Changes to a nanobody against small ribosomal subunit protein bS6

The nanobody covers a patch of Parabacteroides distasonis small ribosomal subunit protein bS6 that is made largely of loops, with adjoining strand residues and the edge of a helix. Nonpolar side chains on this surface lie alongside threonines, charged residues and exposed backbone. Every structure and every effect on binding described here is computed, and none is measured.

Target sequence: MNNYETVFILTPVLSDAQMKEAVEKFTNLLKAQGAEIVNEENWGLRKLAYPIDKKTTGFYQLVEFKADPSVIATLELNFRRDERVIRFLTFRQDKYAAEYAAKRRNLKSSKETVKENN

Starting nanobody sequence: EVQLVESGGGLVQPGGSLRLSCAASGRTLSNAYAGWYRQAPGKGRELVAGIGRSGSVLGYADSVKGRFTISRDNAKNTLYLQMNSLRPEDTAVYYCAFFEYSGPLLNFDTTEYWGQGTLVTVSS

Predicted starting complex, target first:
Amino acid sequence: MNNYETVFILTPVLSDAQMKEAVEKFTNLLKAQGAEIVNEENWGLRKLAYPIDKKTTGFYQLVEFKADPSVIATLELNFRRDERVIRFLTFRQDKYAAEYAAKRRNLKSSKETVKENN
Amino acid sequence: EVQLVESGGGLVQPGGSLRLSCAASGRTLSNAYAGWYRQAPGKGRELVAGIGRSGSVLGYADSVKGRFTISRDNAKNTLYLQMNSLRPEDTAVYYCAFFEYSGPLLNFDTTEYWGQGTLVTVSS
């Protein structure tokens, strides 16, 4: 199982109740596919620059989860088929890969594991 | 440039009906999400009804479900709100909005178009 993060953006022409229903659809899809939800952040209605020079208005939801890589194809297919979803981006946690790379470098110079225990 | 002109507001008695129209000019917005919003005095702006680019109704606020119907005519570049069984709590300024998304796949941008609003007063 890998650590993943997905950010998806729903059309602003939803009520709060409809937005929450749509978010539940996708989190329930993840759970039904065997994913473990690690974190959920509902940012609400936003107009954010993403990428740097463009702004996308909508309801932003972030979900961090652990899943088999096969779950991603199912998730993204369901994003594409839902007219309420304007945009999405799913990636494997670079933090995990970056932490591994940093641990390898730091094991040669020894000293990083102490600060990770909060 | 794109302009949105709302019409159809006014004073109506409880139980009455009104039909709001929102005519877009300048260019076709058939590939945009659209919605009706309202703002009562001293309240925030809330979504009343939303409609997708394909003309599929995306939903209604619970307070208007079963009484209001959103529709669009992409050939006329116009958004509609049929309001039936009006209640005093429906009194508000009603705004139409279009949310158009354009640009390369990786650099989507949103252009928001808002009308100036049309007042609906439901009172005996």

Residues are numbered sequentially along each chain, without an antibody numbering scheme. At the start, the nanobody's CDR1 and framework meet the target loop from Thr11 to Leu14, CDR2 hydrogen-bonds to target Glu83, and CDR3 reaches across target Lys54 to Thr57, Ile86 and Arg87. Each candidate is made from, and compared with, the best design so far.

Candidate 1. Valine in place of Leu105 shortens a CDR3 side chain that has no steady contact with the target. The candidate is predicted to bind about as well as the starting design. Valine makes no steady contact either, which probably explains the indifference, and leucine stays.

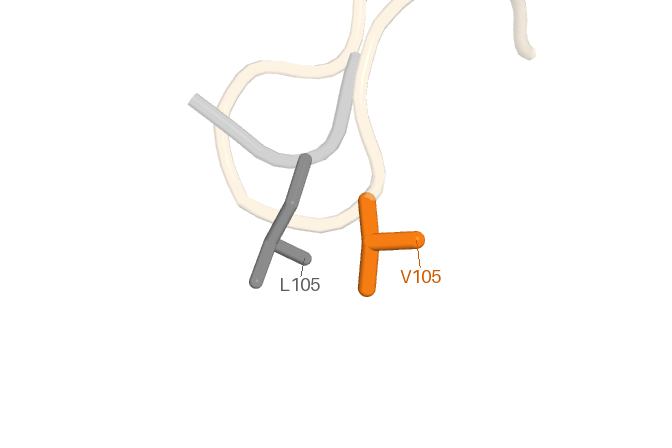
Valine in place of nanobody Leu105, with no target residue near enough to draw; close-ups show the old side chain in gray, the new one in orange and target residues in blue. In every panel, a dashed line is a polar contact in that particular model; some don't hold up in repeat predictions, and the text doesn't count them.

Candidate 2. The change is isoleucine in place of Leu58, a CDR2 residue that only grazes target Thr11, Val13, Leu14, Gln18 and Arg84. Predicted binding is essentially unchanged. Isoleucine does settle against target Leu14 and Arg84, but rearranging a nonpolar side chain of the same size seems to offer little here. The change is not kept.

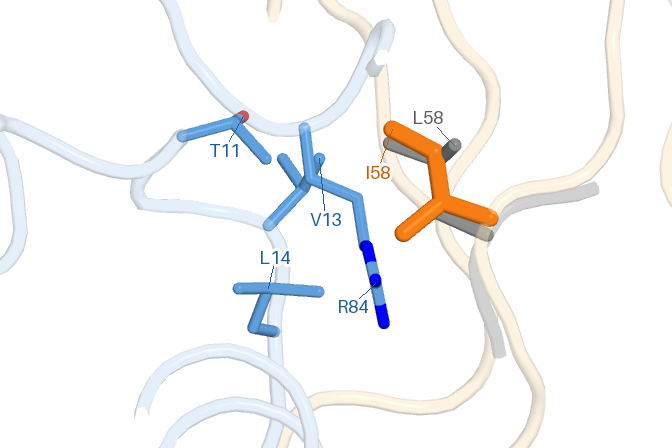
Isoleucine in place of nanobody Leu58, with target Thr11, Val13, Leu14 and Arg84.

Candidate 3. Phenylalanine in place of Tyr101 removes the hydroxyl from a CDR3 residue that hydrogen-bonds to the backbone of target Thr57 and rests on target Ile86. This candidate is predicted to bind better and becomes the best design so far. The ring keeps Ile86 and adds target Pro12, while the hydrogen bond disappears and nanobody Tyr33 loses contact with target Val13. A plain aromatic ring may fit between these nonpolar residues more freely than one with a hydroxyl to accommodate.

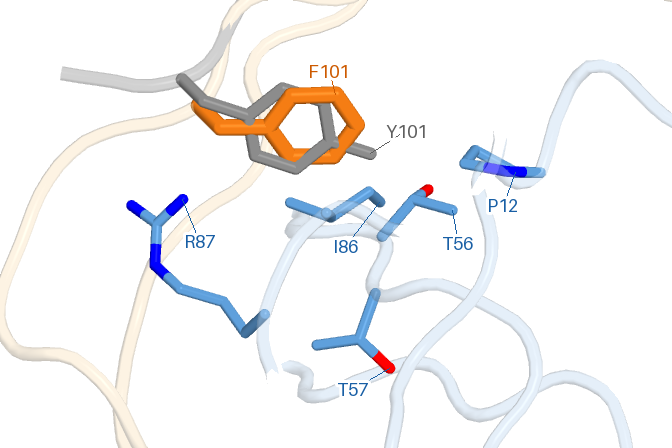
Phenylalanine in place of nanobody Tyr101, with target Pro12, Thr56, Thr57, Ile86 and Arg87.

Candidate 4. Tyrosine in place of Phe99 adds a hydroxyl to a CDR3 ring lying against target Pro12 and Val13. The prediction shows no real difference in binding. Tyrosine covers the same two residues and gains no hydrogen bond to the target, suggesting that the ring provides the contact and the hydroxyl is merely tolerated. Phe99 remains.

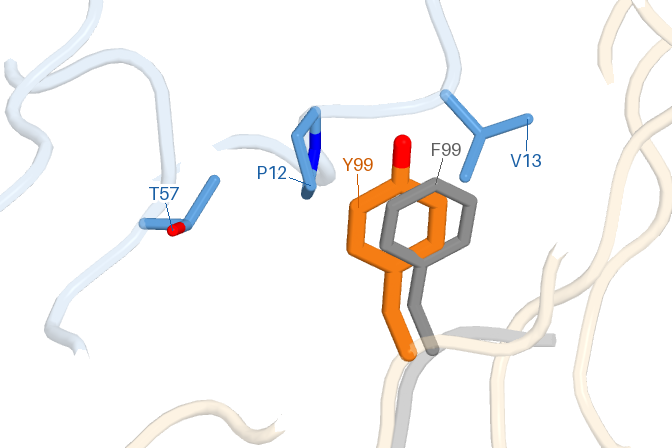
Tyrosine in place of nanobody Phe99, with target Pro12, Val13 and Thr57.

Candidate 5. Leucine in place of Gly50 puts a branched side chain at a CDR2 position that makes only glancing contact with target Val13. The candidate is predicted to bind far worse and is dropped. It yields no reliable bound arrangement, so its contacts are unknown. Most likely, glycine leaves room for Val13 that leucine would fill.

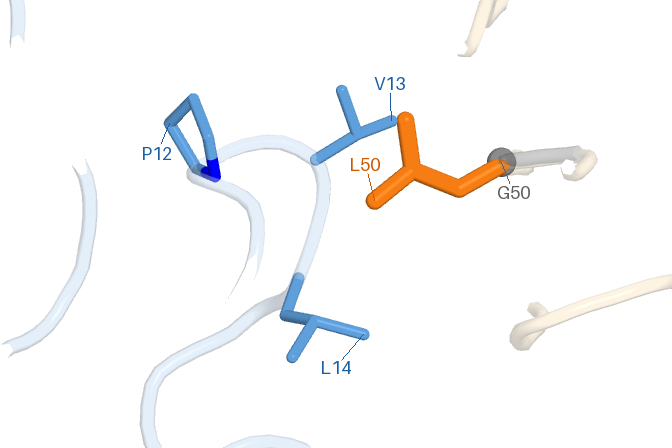
Leucine in place of nanobody Gly50, laid onto the earlier design's pose, with target Pro12, Val13 and Leu14.

Candidate 6. In CDR1, lysine in place of Gly35 adds a long, positively charged side chain where the nanobody just brushes target Val13. Predicted binding is much worse, and the glycine stays. The model cannot place this nanobody on the target with confidence. Crowding of the Val13 loop and burial of a charge against a nonpolar surface are both plausible causes, and this change does not separate them.

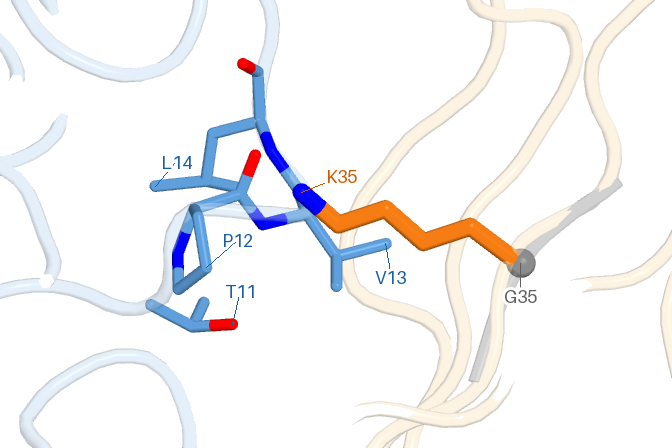
Lysine in place of nanobody Gly35, laid onto the earlier design's pose, with target Thr11, Pro12, Val13 and Leu14.

Candidate 7. Methionine in place of Leu106 alters a CDR3 residue that, in the best design so far, sits against Leu89 on a target strand. The candidate is predicted to bind worse and is set aside. Methionine makes a backbone hydrogen bond to target Arg87 but gives up the Leu89 contact. The branched leucine probably matches that nonpolar spot better than a flexible, unbranched chain.

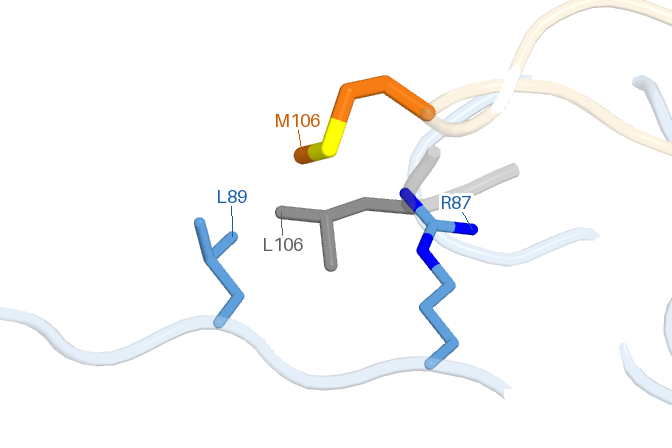
Methionine in place of nanobody Leu106, with the old binder laid onto the new pose, beside target Arg87 and Leu89.

Candidate 8. The change is proline in place of Ser56, a CDR2 residue in faint contact with target Glu83. Binding is predicted to be better, and proline is carried forward with Phe101. Its ring presses against Glu83, although nanobody Ser54 loses its backbone hydrogen bond to that residue. Proline restricts the backbone, so the gain may reflect a stiffer CDR2 turn as well as the closer fit.

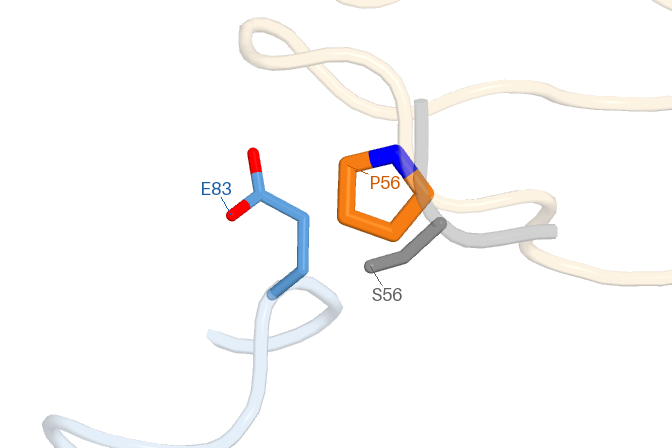
Proline in place of nanobody Ser56, with target Glu83.

Candidate 9. Glycine in place of Thr110 removes a CDR3 side chain from a residue that lies against target Thr56 and Thr57 and hydrogen-bonds to the backbone of both. The result is predicted to bind better, so Gly110 joins Phe101 and Pro56 in the best design so far. Glycine forms a backbone-to-backbone hydrogen bond with Thr56, and nanobody Phe101 now reaches both target threonines. Nanobody Arg53 also comes near target Arg87, a pairing of like charges. Losing the side chain apparently lets CDR3 settle differently, with the aromatic ring taking over the packing.

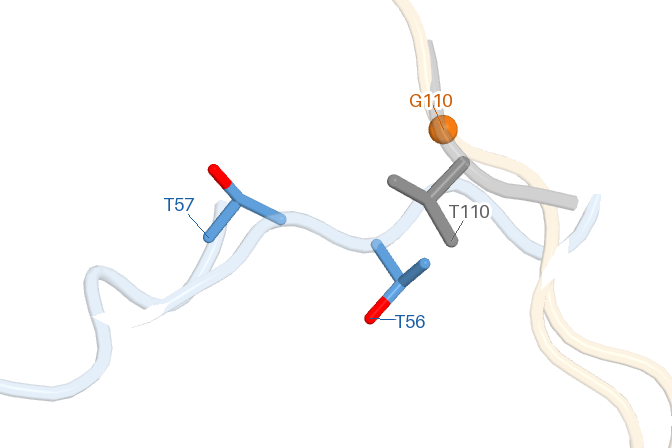
Glycine in place of nanobody Thr110, with target Thr56 and Thr57.

Candidate 10. Phenylalanine in place of Glu112 replaces a CDR3 residue that contacts target Lys54 and Thr56 and shares a backbone hydrogen bond with Lys54. Predicted binding stays about level, and the change is not adopted. The new ring lies on target Pro12 and Val13 instead. Nanobody Tyr33, Phe101 and Phe108 gain contacts with target Val13, Arg87 and Thr57, respectively, and nanobody Arg53 moves away from Arg87. Meanwhile, nanobody Phe99 loses Val13, and nanobody Ser54 loses its hydrogen bond to target Glu83. The gains and losses seem to cancel.

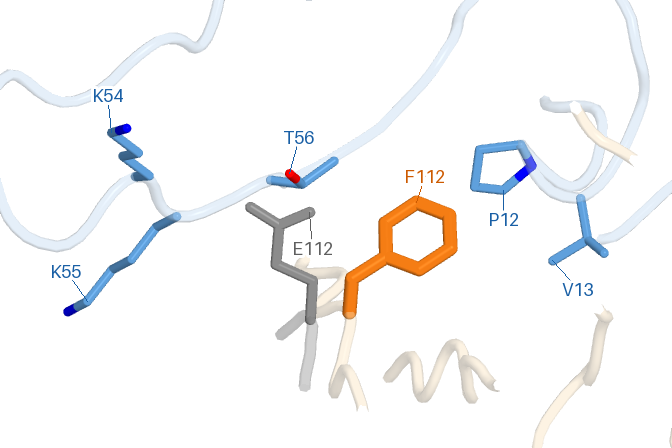
Phenylalanine in place of nanobody Glu112, with target Pro12, Val13, Lys54, Lys55 and Thr56.

Candidate 11. Glutamine in place of Asp109 neutralizes and lengthens a CDR3 residue that forms a salt bridge with target Lys55. This candidate is predicted to bind worse, so aspartate is retained. Glutamine finds no steady partner. The backbone hydrogen bonds from nanobody Gly110 and Glu112 also disappear, as does the contact between nanobody Leu106 and target Leu89. The charge pair likely helps hold this stretch of CDR3 in position.

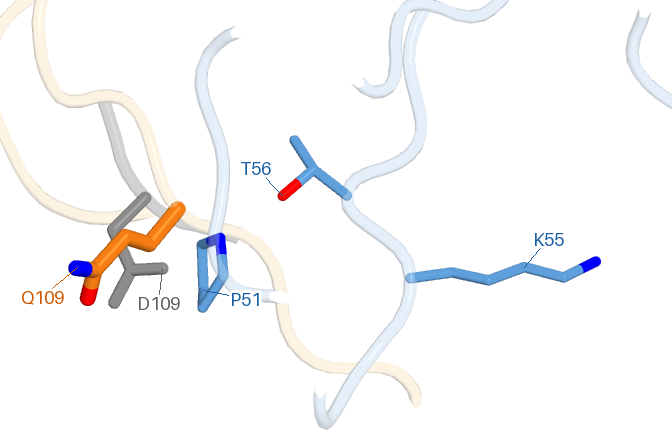
Glutamine in place of nanobody Asp109, with target Pro51, Lys55 and Thr56.

Candidate 12. Aspartate in place of Gly50 introduces a short acidic side chain at the CDR2 position that skims target Val13. The prediction is for far worse binding, and the change is discarded. As with leucine, no dependable bound arrangement emerges. Because a nonpolar and a charged side chain both fare badly, lack of space is the simplest explanation.

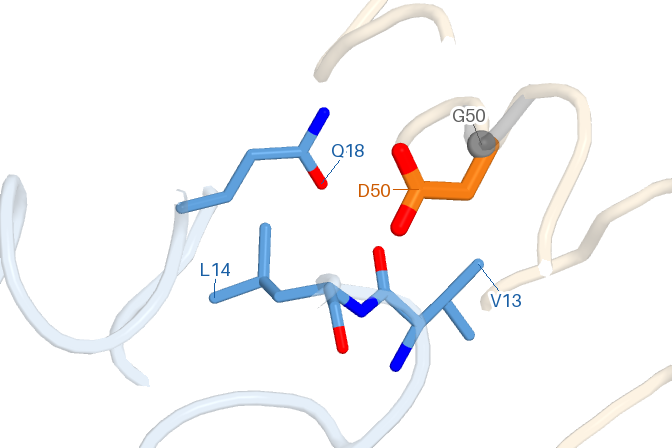
Aspartate in place of nanobody Gly50, laid onto the earlier design's pose, with target Val13, Leu14 and Gln18.

Candidate 13. Arginine in place of Pro104 changes a CDR3 residue that only lightly meets target Arg87. The candidate is predicted to bind much worse, and Pro104 stays. Arginine makes no steady contact, and the loss of so small a touch does not explain the result. Proline may help shape the loop, or a further positive charge near Arg87 may be unfavorable.

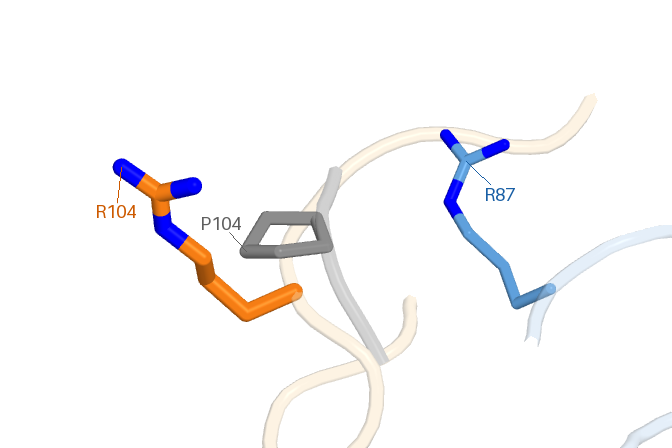
Arginine in place of nanobody Pro104, with target Arg87.

Candidate 14. Methionine in place of Phe101 exchanges the CDR3 ring that contacts target Pro12, Thr56, Thr57 and Ile86 for a flexible chain. Binding is predicted to be far worse, and the change is not kept. Methionine reaches all of these except Thr56. Elsewhere, nanobody Leu105 and Leu106 lose target Arg87 and Leu89, respectively, and nanobody Ser54 loses its hydrogen bond to target Glu83. Taken with the tyrosine comparison, this suggests that the site suits a flat, rigid, wholly nonpolar ring, which may also brace the rest of CDR3.

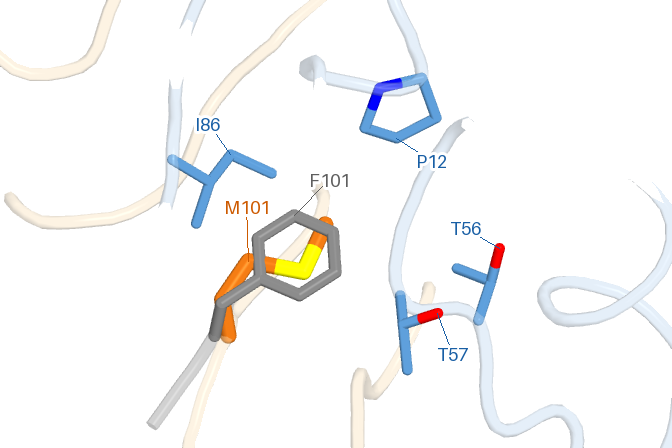
Methionine in place of nanobody Phe101, with target Pro12, Thr56, Thr57 and Ile86.

Candidate 15. Proline in place of Phe108 shrinks a CDR3 residue that lies against target Ile9, Ile86 and Arg87. Far worse binding is predicted, so phenylalanine remains. Proline keeps only Ile9, and the salt bridge from nanobody Asp109 to target Lys55 breaks. Nanobody Leu106 replaces Leu105 against target Val7, and nanobody Arg53 moves away from target Arg87. The smaller side chain probably leaves nonpolar surface uncovered, while its constrained backbone may distort the loop.

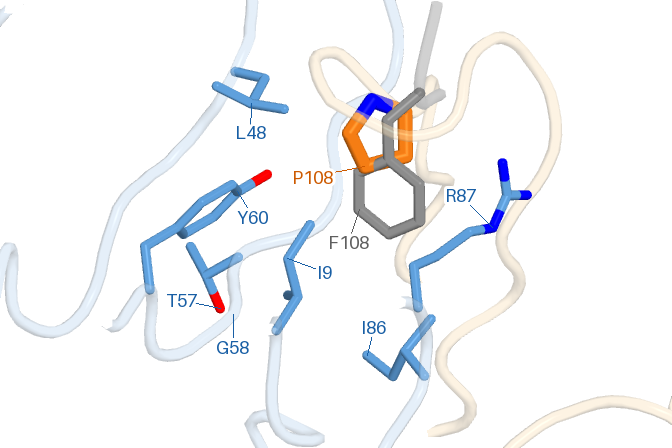
Proline in place of nanobody Phe108, with target Ile9, Leu48, Thr57, Gly58, Tyr60, Ile86 and Arg87.

The best design overall is candidate 9, which carries proline in place of Ser56, phenylalanine in place of Tyr101 and glycine in place of Thr110. It is predicted to bind far better than the starting nanobody, and its modelled interface is of moderate confidence.

Final nanobody sequence: EVQLVESGGGLVQPGGSLRLSCAASGRTLSNAYAGWYRQAPGKGRELVAGIGRSGPVLGYADSVKGRFTISRDNAKNTLYLQMNSLRPEDTAVYYCAFFEFSGPLLNFDGTEYWGQGTLVTVSS

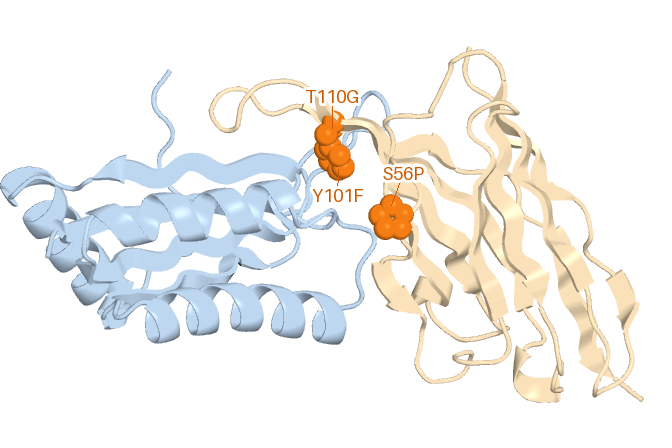
The whole final complex, with the target in pale blue, the nanobody in pale orange and the side chains that differ from the start as orange spheres.

Against this target, the predictions favor an interface carried by nonpolar CDR3 side chains. These are phenylalanine at nanobody position 101, against target Pro12, Thr56, Thr57 and Ile86; a large ring at 108, against target Ile9, Ile86 and Arg87; and leucine at 106, against target Leu89. Either phenylalanine or tyrosine serves at 99. Nanobody Leu105 covers target Val7, Ile9 and Arg87 to Leu89 in the final model, although valine was tried there only when the position made no steady contact.

Around this core, the predictions favor aspartate at nanobody position 109 to pair with target Lys55, glycine at 110 to lie against the backbone of target Thr56, proline at 56 beside target Glu83, and proline retained at 104. Nanobody positions 58 and 112 tolerate the alternatives tried. The changes to avoid are added bulk at nanobody Gly35 or Gly50 next to target Val13, methionine at 101 or 106, loss of the ring at 108, loss of the charge at 109, and arginine at 104 near target Arg87.